The target is an ImmA/IrrE family metallo-endopeptidase from Micrococcales.

Target sequence: MLVKDAARIAAENALAEHWNGKFPVDPVAIAEGFDITVWLDALDDDISGAIVADGEKVQIFLAEDEPFERQTFTCAHEIGHYLERTAARDDDYSFKDTRSPHGYDLHEFYADEFAGNLLMPAEKFVELYEQGMSTSLLADFFGVSRPAVRKRVERLRNDGRLG

Starting binder sequence: RRLARLENASGNEQSRPFKVLAAYEDGEALSDEDRKLAEEVLRRQAAGELWIYISRPGDSDYYSDDDDDDQ

Co-folded model of the target and the binder:
């Protein structure tokens, strides 16, 4: 199984289980569905966020001084890391193989693919994009930054979901 | 606009373990107390008791370009 497919499936499952069906997707509510508590915190300039699992207690910390759209994406990104780790502890052979330390940052790629699929689900994104919505309108609709929208377009094109 | 409904963790003990771990990994000078905490965090992680992941602004491709005023 490709890392991008594993991340997409994990995001789709998270939405199926914990999403209220309304846009923009609220990653804090998704995290709470997994019993993850999300905090704002005063973090150093070089830290956007963190996730801490201490036994059964799982917490996400977001930089309080970052814009809403960054906090939103960072939250989704941390959920991705958590779910990747949780899957690795199961008997899923393909997840273990895709996380080999071969010099490419596959864990960050997984978390980014997870966050993109969680916040900007492909079917809805493609629908609105093909209707001609601007980068700014897509960003507002999904509650993400304009650079995040541009990256999502790039990734969906690479997947053959956009022309 | 902010995620206003979230509680703020500033000034409490909940985030201190990952903050001292981050400082330790960056090679910063630590007090004896902070160094002991970082070493304890590392030991607990090696034992599988604690997992910490720290995200930095340059880690994600989705933030490769924040300045889009030029469009």

All structures and outcomes described here are computed from models of the interface rather than measured.

The first step introduces Ser10Glu, Pro57Arg and Asp61Pro into the starting binder and is predicted to be tolerated, without gain. Arg57 adds a backbone hydrogen bond to target Asp46, while Pro61 gives up a salt bridge to target Arg155 and a backbone hydrogen bond to target Asp112. These effects may cancel, and the starting design remains the current lead.

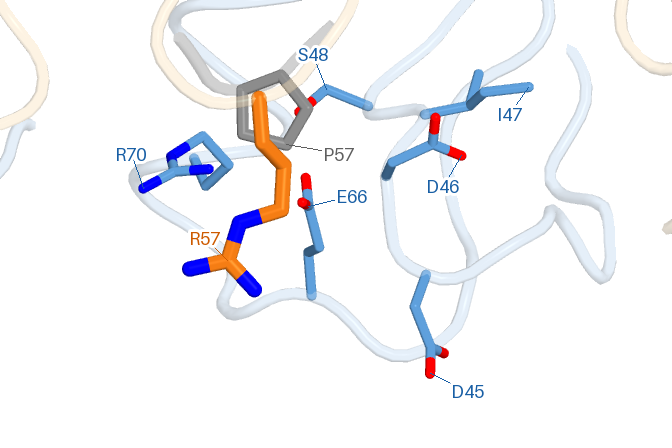
Pro57Arg near target Asp45 and Asp46, with the old side chain gray, the new one orange and target residues blue. Dashes in these pictures mark polar contacts in a single prediction; the discussion ignores those that don't recur across predictions.

Leu6Met, Pro57Ala and Ser60Ala leave predicted binding essentially unchanged and are not retained. Met6 keeps leucine's contacts with target Val38 and Leu40 but loses Val28. Ala57 gains a backbone hydrogen bond to target Asp46, perhaps offsetting the bond to target Asp112 that disappears with Ser60.

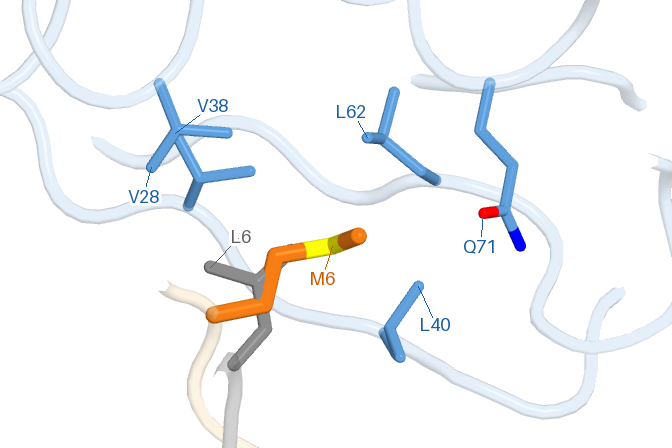
Leu6Met beside target Val28, Val38 and Leu40.

With Leu50Arg, Asp61Arg and Asp68Glu, the binder greatly underperforms the current lead in silico. Arg50 still meets target Asp54, but Arg61 trades contacts with target Lys151 and Arg155 for one with Tyr104. Reversing a charge beside these basic residues is a plausible cause, though it is not tested alone.

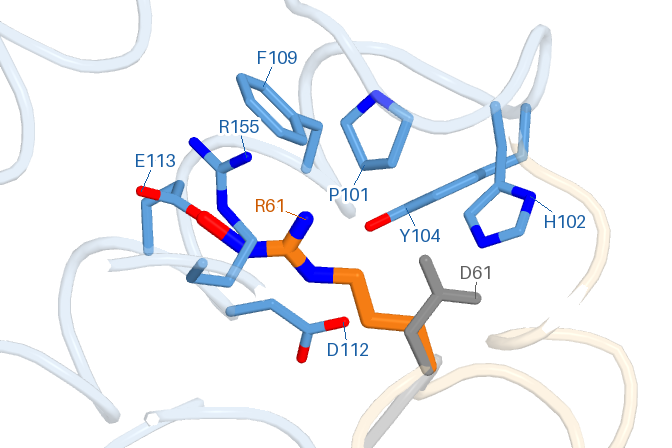
Asp61Arg near target Tyr104, Asp112 and Arg155.

The predicted effect of Leu3Ala, Ser15Thr, Phe18Pro and Arg56Tyr is negative. Ala3 no longer reaches target Phe68 and Gln71, and Tyr56 cannot keep the salt bridge to target Asp46. In the binder's first helix, Thr15 preserves the hydrogen bond to target Asp41, but Pro18 loses target Leu43 and Phe61 and may also strain the helix.

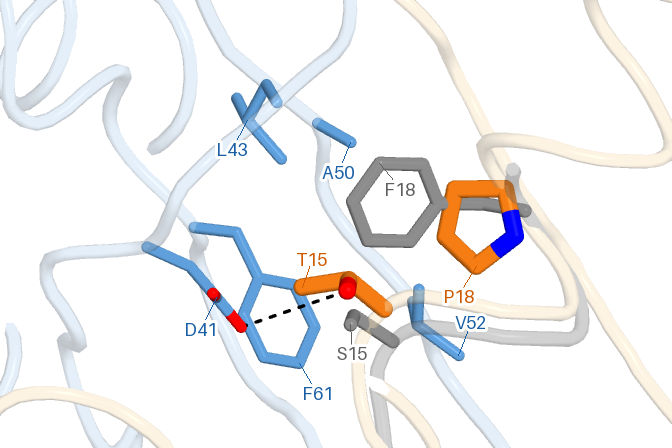
Phe18Pro and Ser15Thr near target Asp41, Leu43 and Phe61.

Phe18Val, Leu50Ile and Arg56Trp are predicted to be tolerated, and the current lead stands. Val18 retains only target Ala50 from the phenylalanine's hydrophobic patch, and Trp56 gives up the salt bridge to target Asp46. New nonpolar contacts may compensate, as Ile50 reaches target Val52 and Trp56 reaches target Ile47.

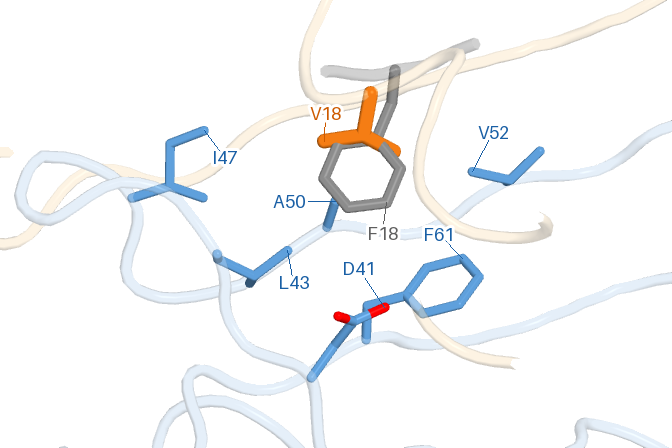
Phe18Val facing target Leu43, Ala50, Val52 and Phe61.

Pro17Gln, Tyr53Asp and Asp61Pro are predicted to boost binding greatly, and this design becomes the current lead. On the binder's strand, Asp53 keeps tyrosine's backbone pairing with target Ile51 and adds a hydrogen bond to target His81, although it lies near the target's acidic Glu78 and Glu108. Gln17 only grazes target Val52, but removing a helical proline may help nearby residues settle: Asn12 now engages target Gln59 and Phe61, and Gln14 meets target Val52. Asp61Pro also appeared in the neutral first step, which points toward the other mutations without separating them.

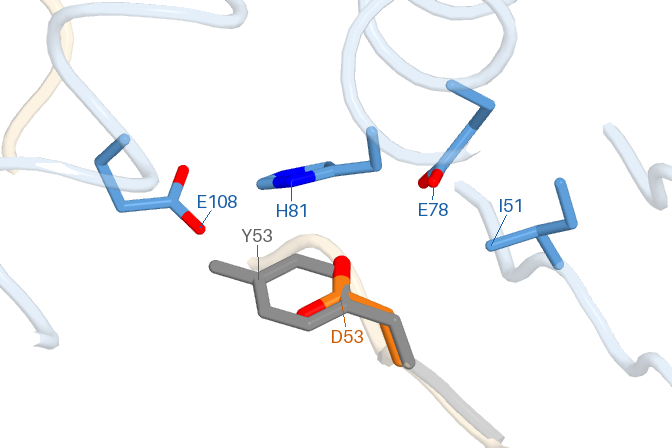
Tyr53Asp among target Ile51, Glu78, His81 and Glu108.

The next step, Ala4Pro, Trp51Thr, Ser55Ala and Asp66Ala, outperforms the current lead in silico and replaces it. Pro4 gains a contact with target Asp26. Thr51 sheds much of tryptophan's packing but stays paired with target Ala53, while binder Asp53 gains a salt bridge to target Arg85. Ala55 remains paired with target Ser48 and Gly49 and bonds to target Glu78 through its backbone. Together these changes apparently outweigh the loss of Asp66's salt bridge to target Arg150.

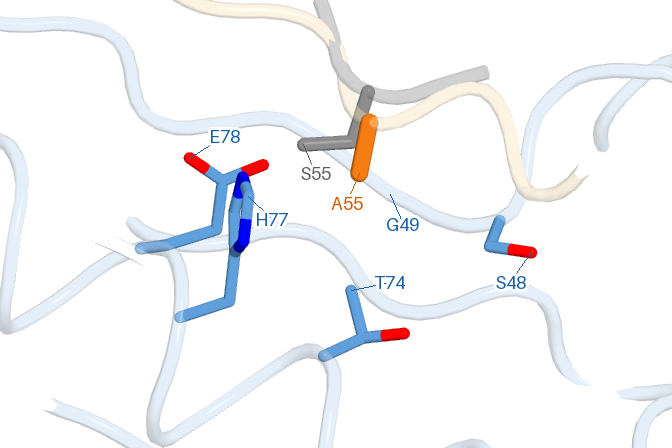
Ser55Ala beside target Ser48, Gly49 and Glu78.

Asn8Ser, Gln14Ala and Glu28Lys have a neutral predicted effect and are not carried forward. Lys28 turns a likely repulsion from target Asp44 into a salt bridge. Against this, Ser8 loses the hydrogen bond to target Glu64, and Ala14 loses those to target Asp54 and Gln59.

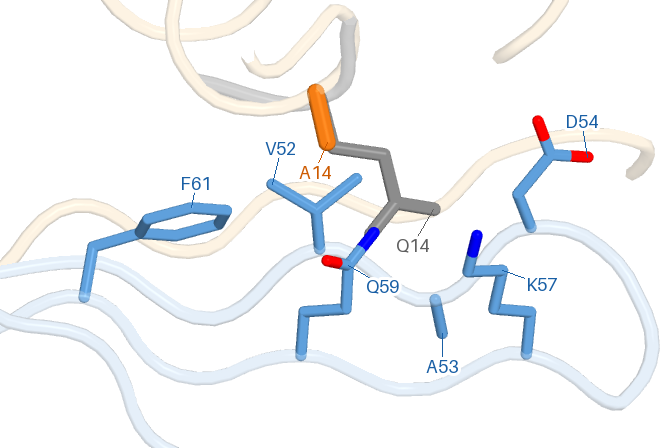
Gln14Ala near target Val52, Asp54 and Gln59.

A binder carrying Arg1Leu, Gln14Phe, Asp53Glu and Ile54Ala is predicted to bind far worse. Glu53 keeps the salt bridge to target Arg85 but brings its charge near target Glu108, while Ala54 loses isoleucine's firm contact with target Ile47. Both could weaken the strand's fit. Leu1 also leaves target Phe68, and Phe14 cannot form glutamine's hydrogen bonds.

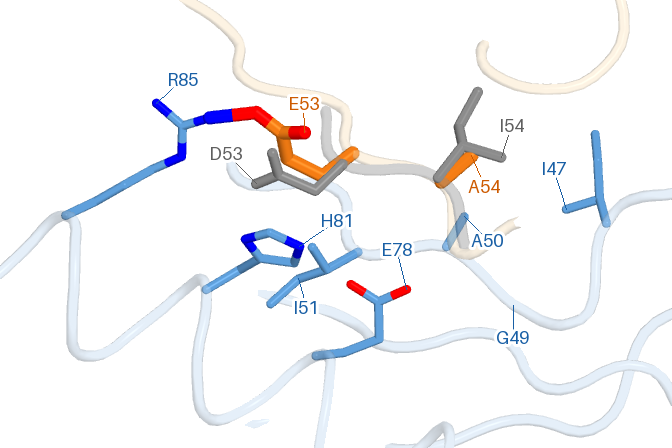
Asp53Glu and Ile54Ala near target Ile47, Ile51 and Arg85.

Asn12Tyr, Ile54Gln and Asp68Val are predicted to be severely damaging. Tyr12 loses asparagine's contacts with target Gln59 and Phe61, and the binder's N-terminus releases target Phe68 and Gln71. Polar Gln54 only brushes target Ile47, which, like the alanine variant, suggests that this position needs a substantial hydrophobic side chain.

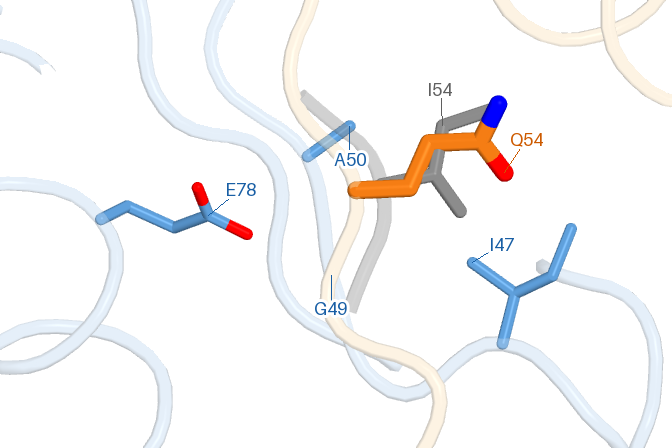
Ile54Gln near target Ile47, Gly49 and Ala50.

Together, Lys19Ile, Glu28His and Pro61Trp are predicted to diminish binding sharply. Ile19 touches target Ile47 but forfeits lysine's salt bridge to target Asp41 and hydrogen bond to the backbone of target Ala42. Trp61 adds contacts with target Asp112 and Arg155, so its local contacts do not explain the decline. Rearrangement of binder Leu3 and Leu6 may contribute.

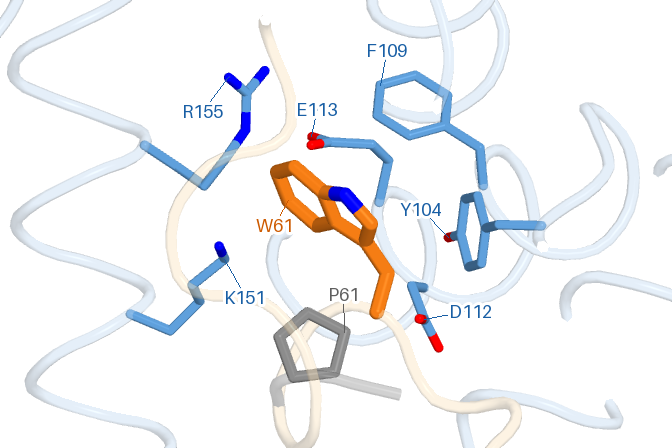
Pro61Trp beside target Asp112, Lys151 and Arg155.

The combination of Leu6Trp, Asn12Thr, Arg44Lys and Thr51Tyr underperforms in silico. Trp6 leaves leucine's site at target Val28 and Val38 for target Trp39, Asp41 and Phe61, possibly because its ring is too large. Binder Leu3 and Asn8 lose contacts as well, and Thr12 fails to hold target Gln59. Tyr51 preserves the strand pairing.

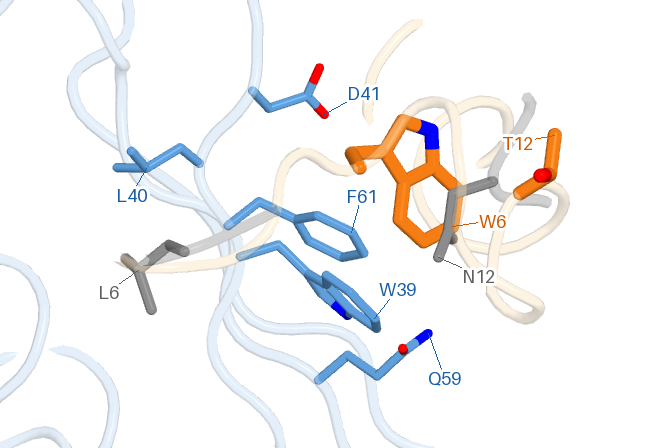
Leu6Trp and Asn12Thr near target Trp39, Gln59 and Phe61, with the old binder overlaid on the new pose.

For Leu3Lys, Asn8Ile and Ile52Trp, the predicted effect is strongly negative. Lys3 loses leucine's contacts with target Val28, Phe68 and Gln71, a largely nonpolar site that probably suits a charge poorly. Ile8 exchanges a hydrogen bond to target Glu64 for contact with target Leu40, while Trp52 still rests against target Val52.

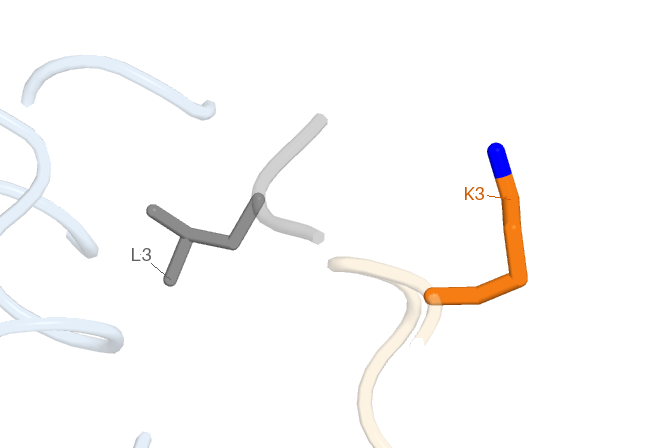
Leu3Lys, with the old binder overlaid on the new pose and no target residue near enough to draw.

Lys19Arg, Asp26Gly and Tyr62Arg are predicted to diminish binding. Arg19 reproduces lysine's interactions, and Gly26 removes a charge near target Asp46. Arg62, however, loses tyrosine's entire site, including target Phe73, Ala148 and Lys151 and a hydrogen bond to target Glu113. The binder's pose shifts, consistent with the loss of an aromatic anchor.

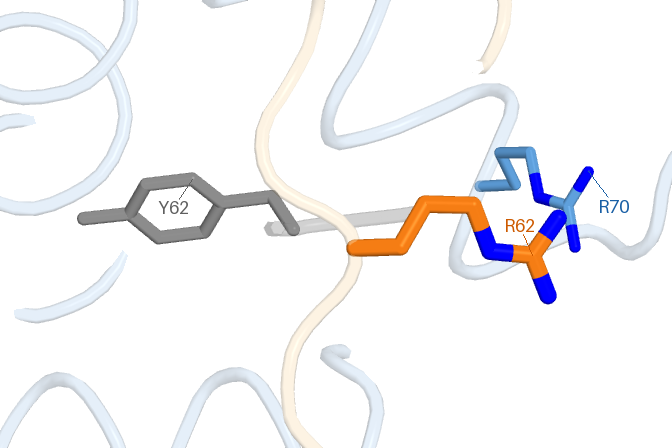
Tyr62Arg near target Arg70, with the old binder overlaid on the new pose.

With Asn12Ser, Gln17Ala, Ala55Leu and Ser60Arg, the design is predicted to bind much worse. Leu55 reaches target Thr74 and His77 but loses the backbone hydrogen bond to target Glu78, suggesting crowding. Arg60 exchanges a hydrogen bond to target Asp112 for one to target Thr74, placing its positive charge beside target Arg70. Ser12 also loses the bond to target Gln59.

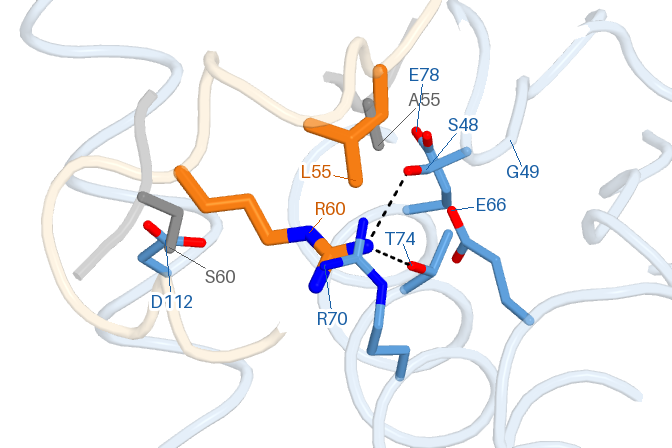
Ala55Leu and Ser60Arg near target Arg70, Thr74 and Glu78.

Ser15Met, Ala55His and Asp65Val are predicted to be damaging. His55 hydrogen-bonds to target His77 but, like leucine, sacrifices the backbone bond to target Glu78. Met15 loses the hydrogen bond to target Asp41, and Val65 the salt bridge to target Arg150, so the cost may be shared.

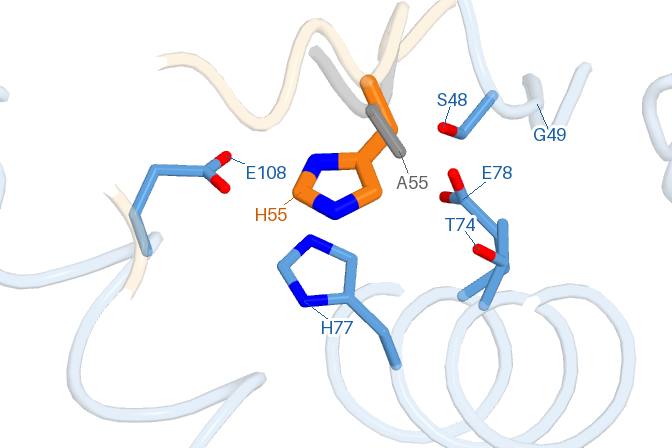
Ala55His beside target His77 and Glu78.

Arg2Thr, Thr51Trp and Asp53Tyr perform about as well as the current lead in silico and are not adopted. The restored Trp51 contacts target Ile51 and Tyr82, while Tyr53 replaces the salt bridge to target Arg85 with a hydrogen bond. Binder Ala55 loses its bond to target Glu78, so that bond alone is unlikely to explain the results with larger residues at position 55. The outcome also cautions against crediting the earlier gains to Thr51 or Asp53.

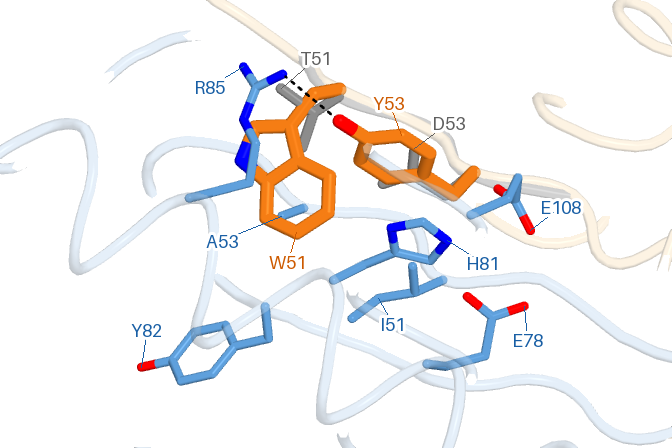
Asp53Tyr and Thr51Trp near target Ile51, His81, Tyr82 and Arg85.

The best design overall comes from the seventh step and is predicted to bind far better than the start, with a confidently modelled interface. It carries Ala4Pro, Pro17Gln, Trp51Thr, Tyr53Asp, Ser55Ala, Asp61Pro and Asp66Ala.

Final binder sequence: RRLPRLENASGNEQSRQFKVLAAYEDGEALSDEDRKLAEEVLRRQAAGELTIDIARPGDSPYYSDADDDDQ

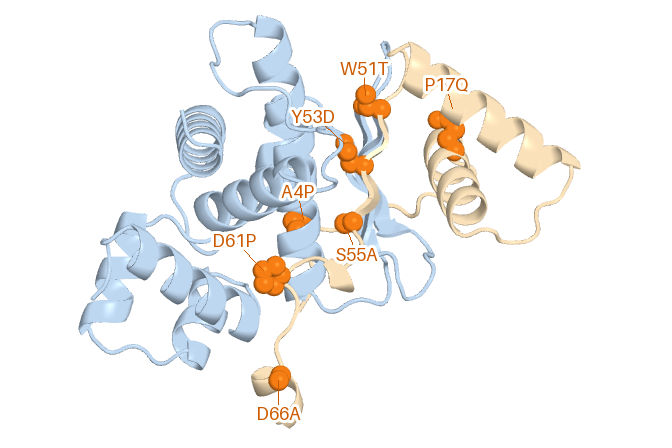
The final complex, with the target pale blue, the binder pale orange and side chains that differ from the start as orange spheres.

Although every step combines mutations, the predictions favor a binder whose residues 51 to 55 pair with the target strand from Ser48 to Ala53. They favor hydrophobic isoleucine at position 54 and a small residue at 55, while 51 and 53 accept either threonine with aspartate or tryptophan with tyrosine. Elsewhere they favor leucine at 3 against target Phe68, leucine or methionine at 6, and tyrosine at 62 against target Phe73. Polar support comes from Asn12 facing target Gln59, and from Ser15 and a basic residue at 19 facing target Asp41. They argue against proline in the first helix, bulky residues at 55 or 61, and arginine at 60 to 62, a stretch bordered by the target's basic Arg70, Lys151 and Arg155.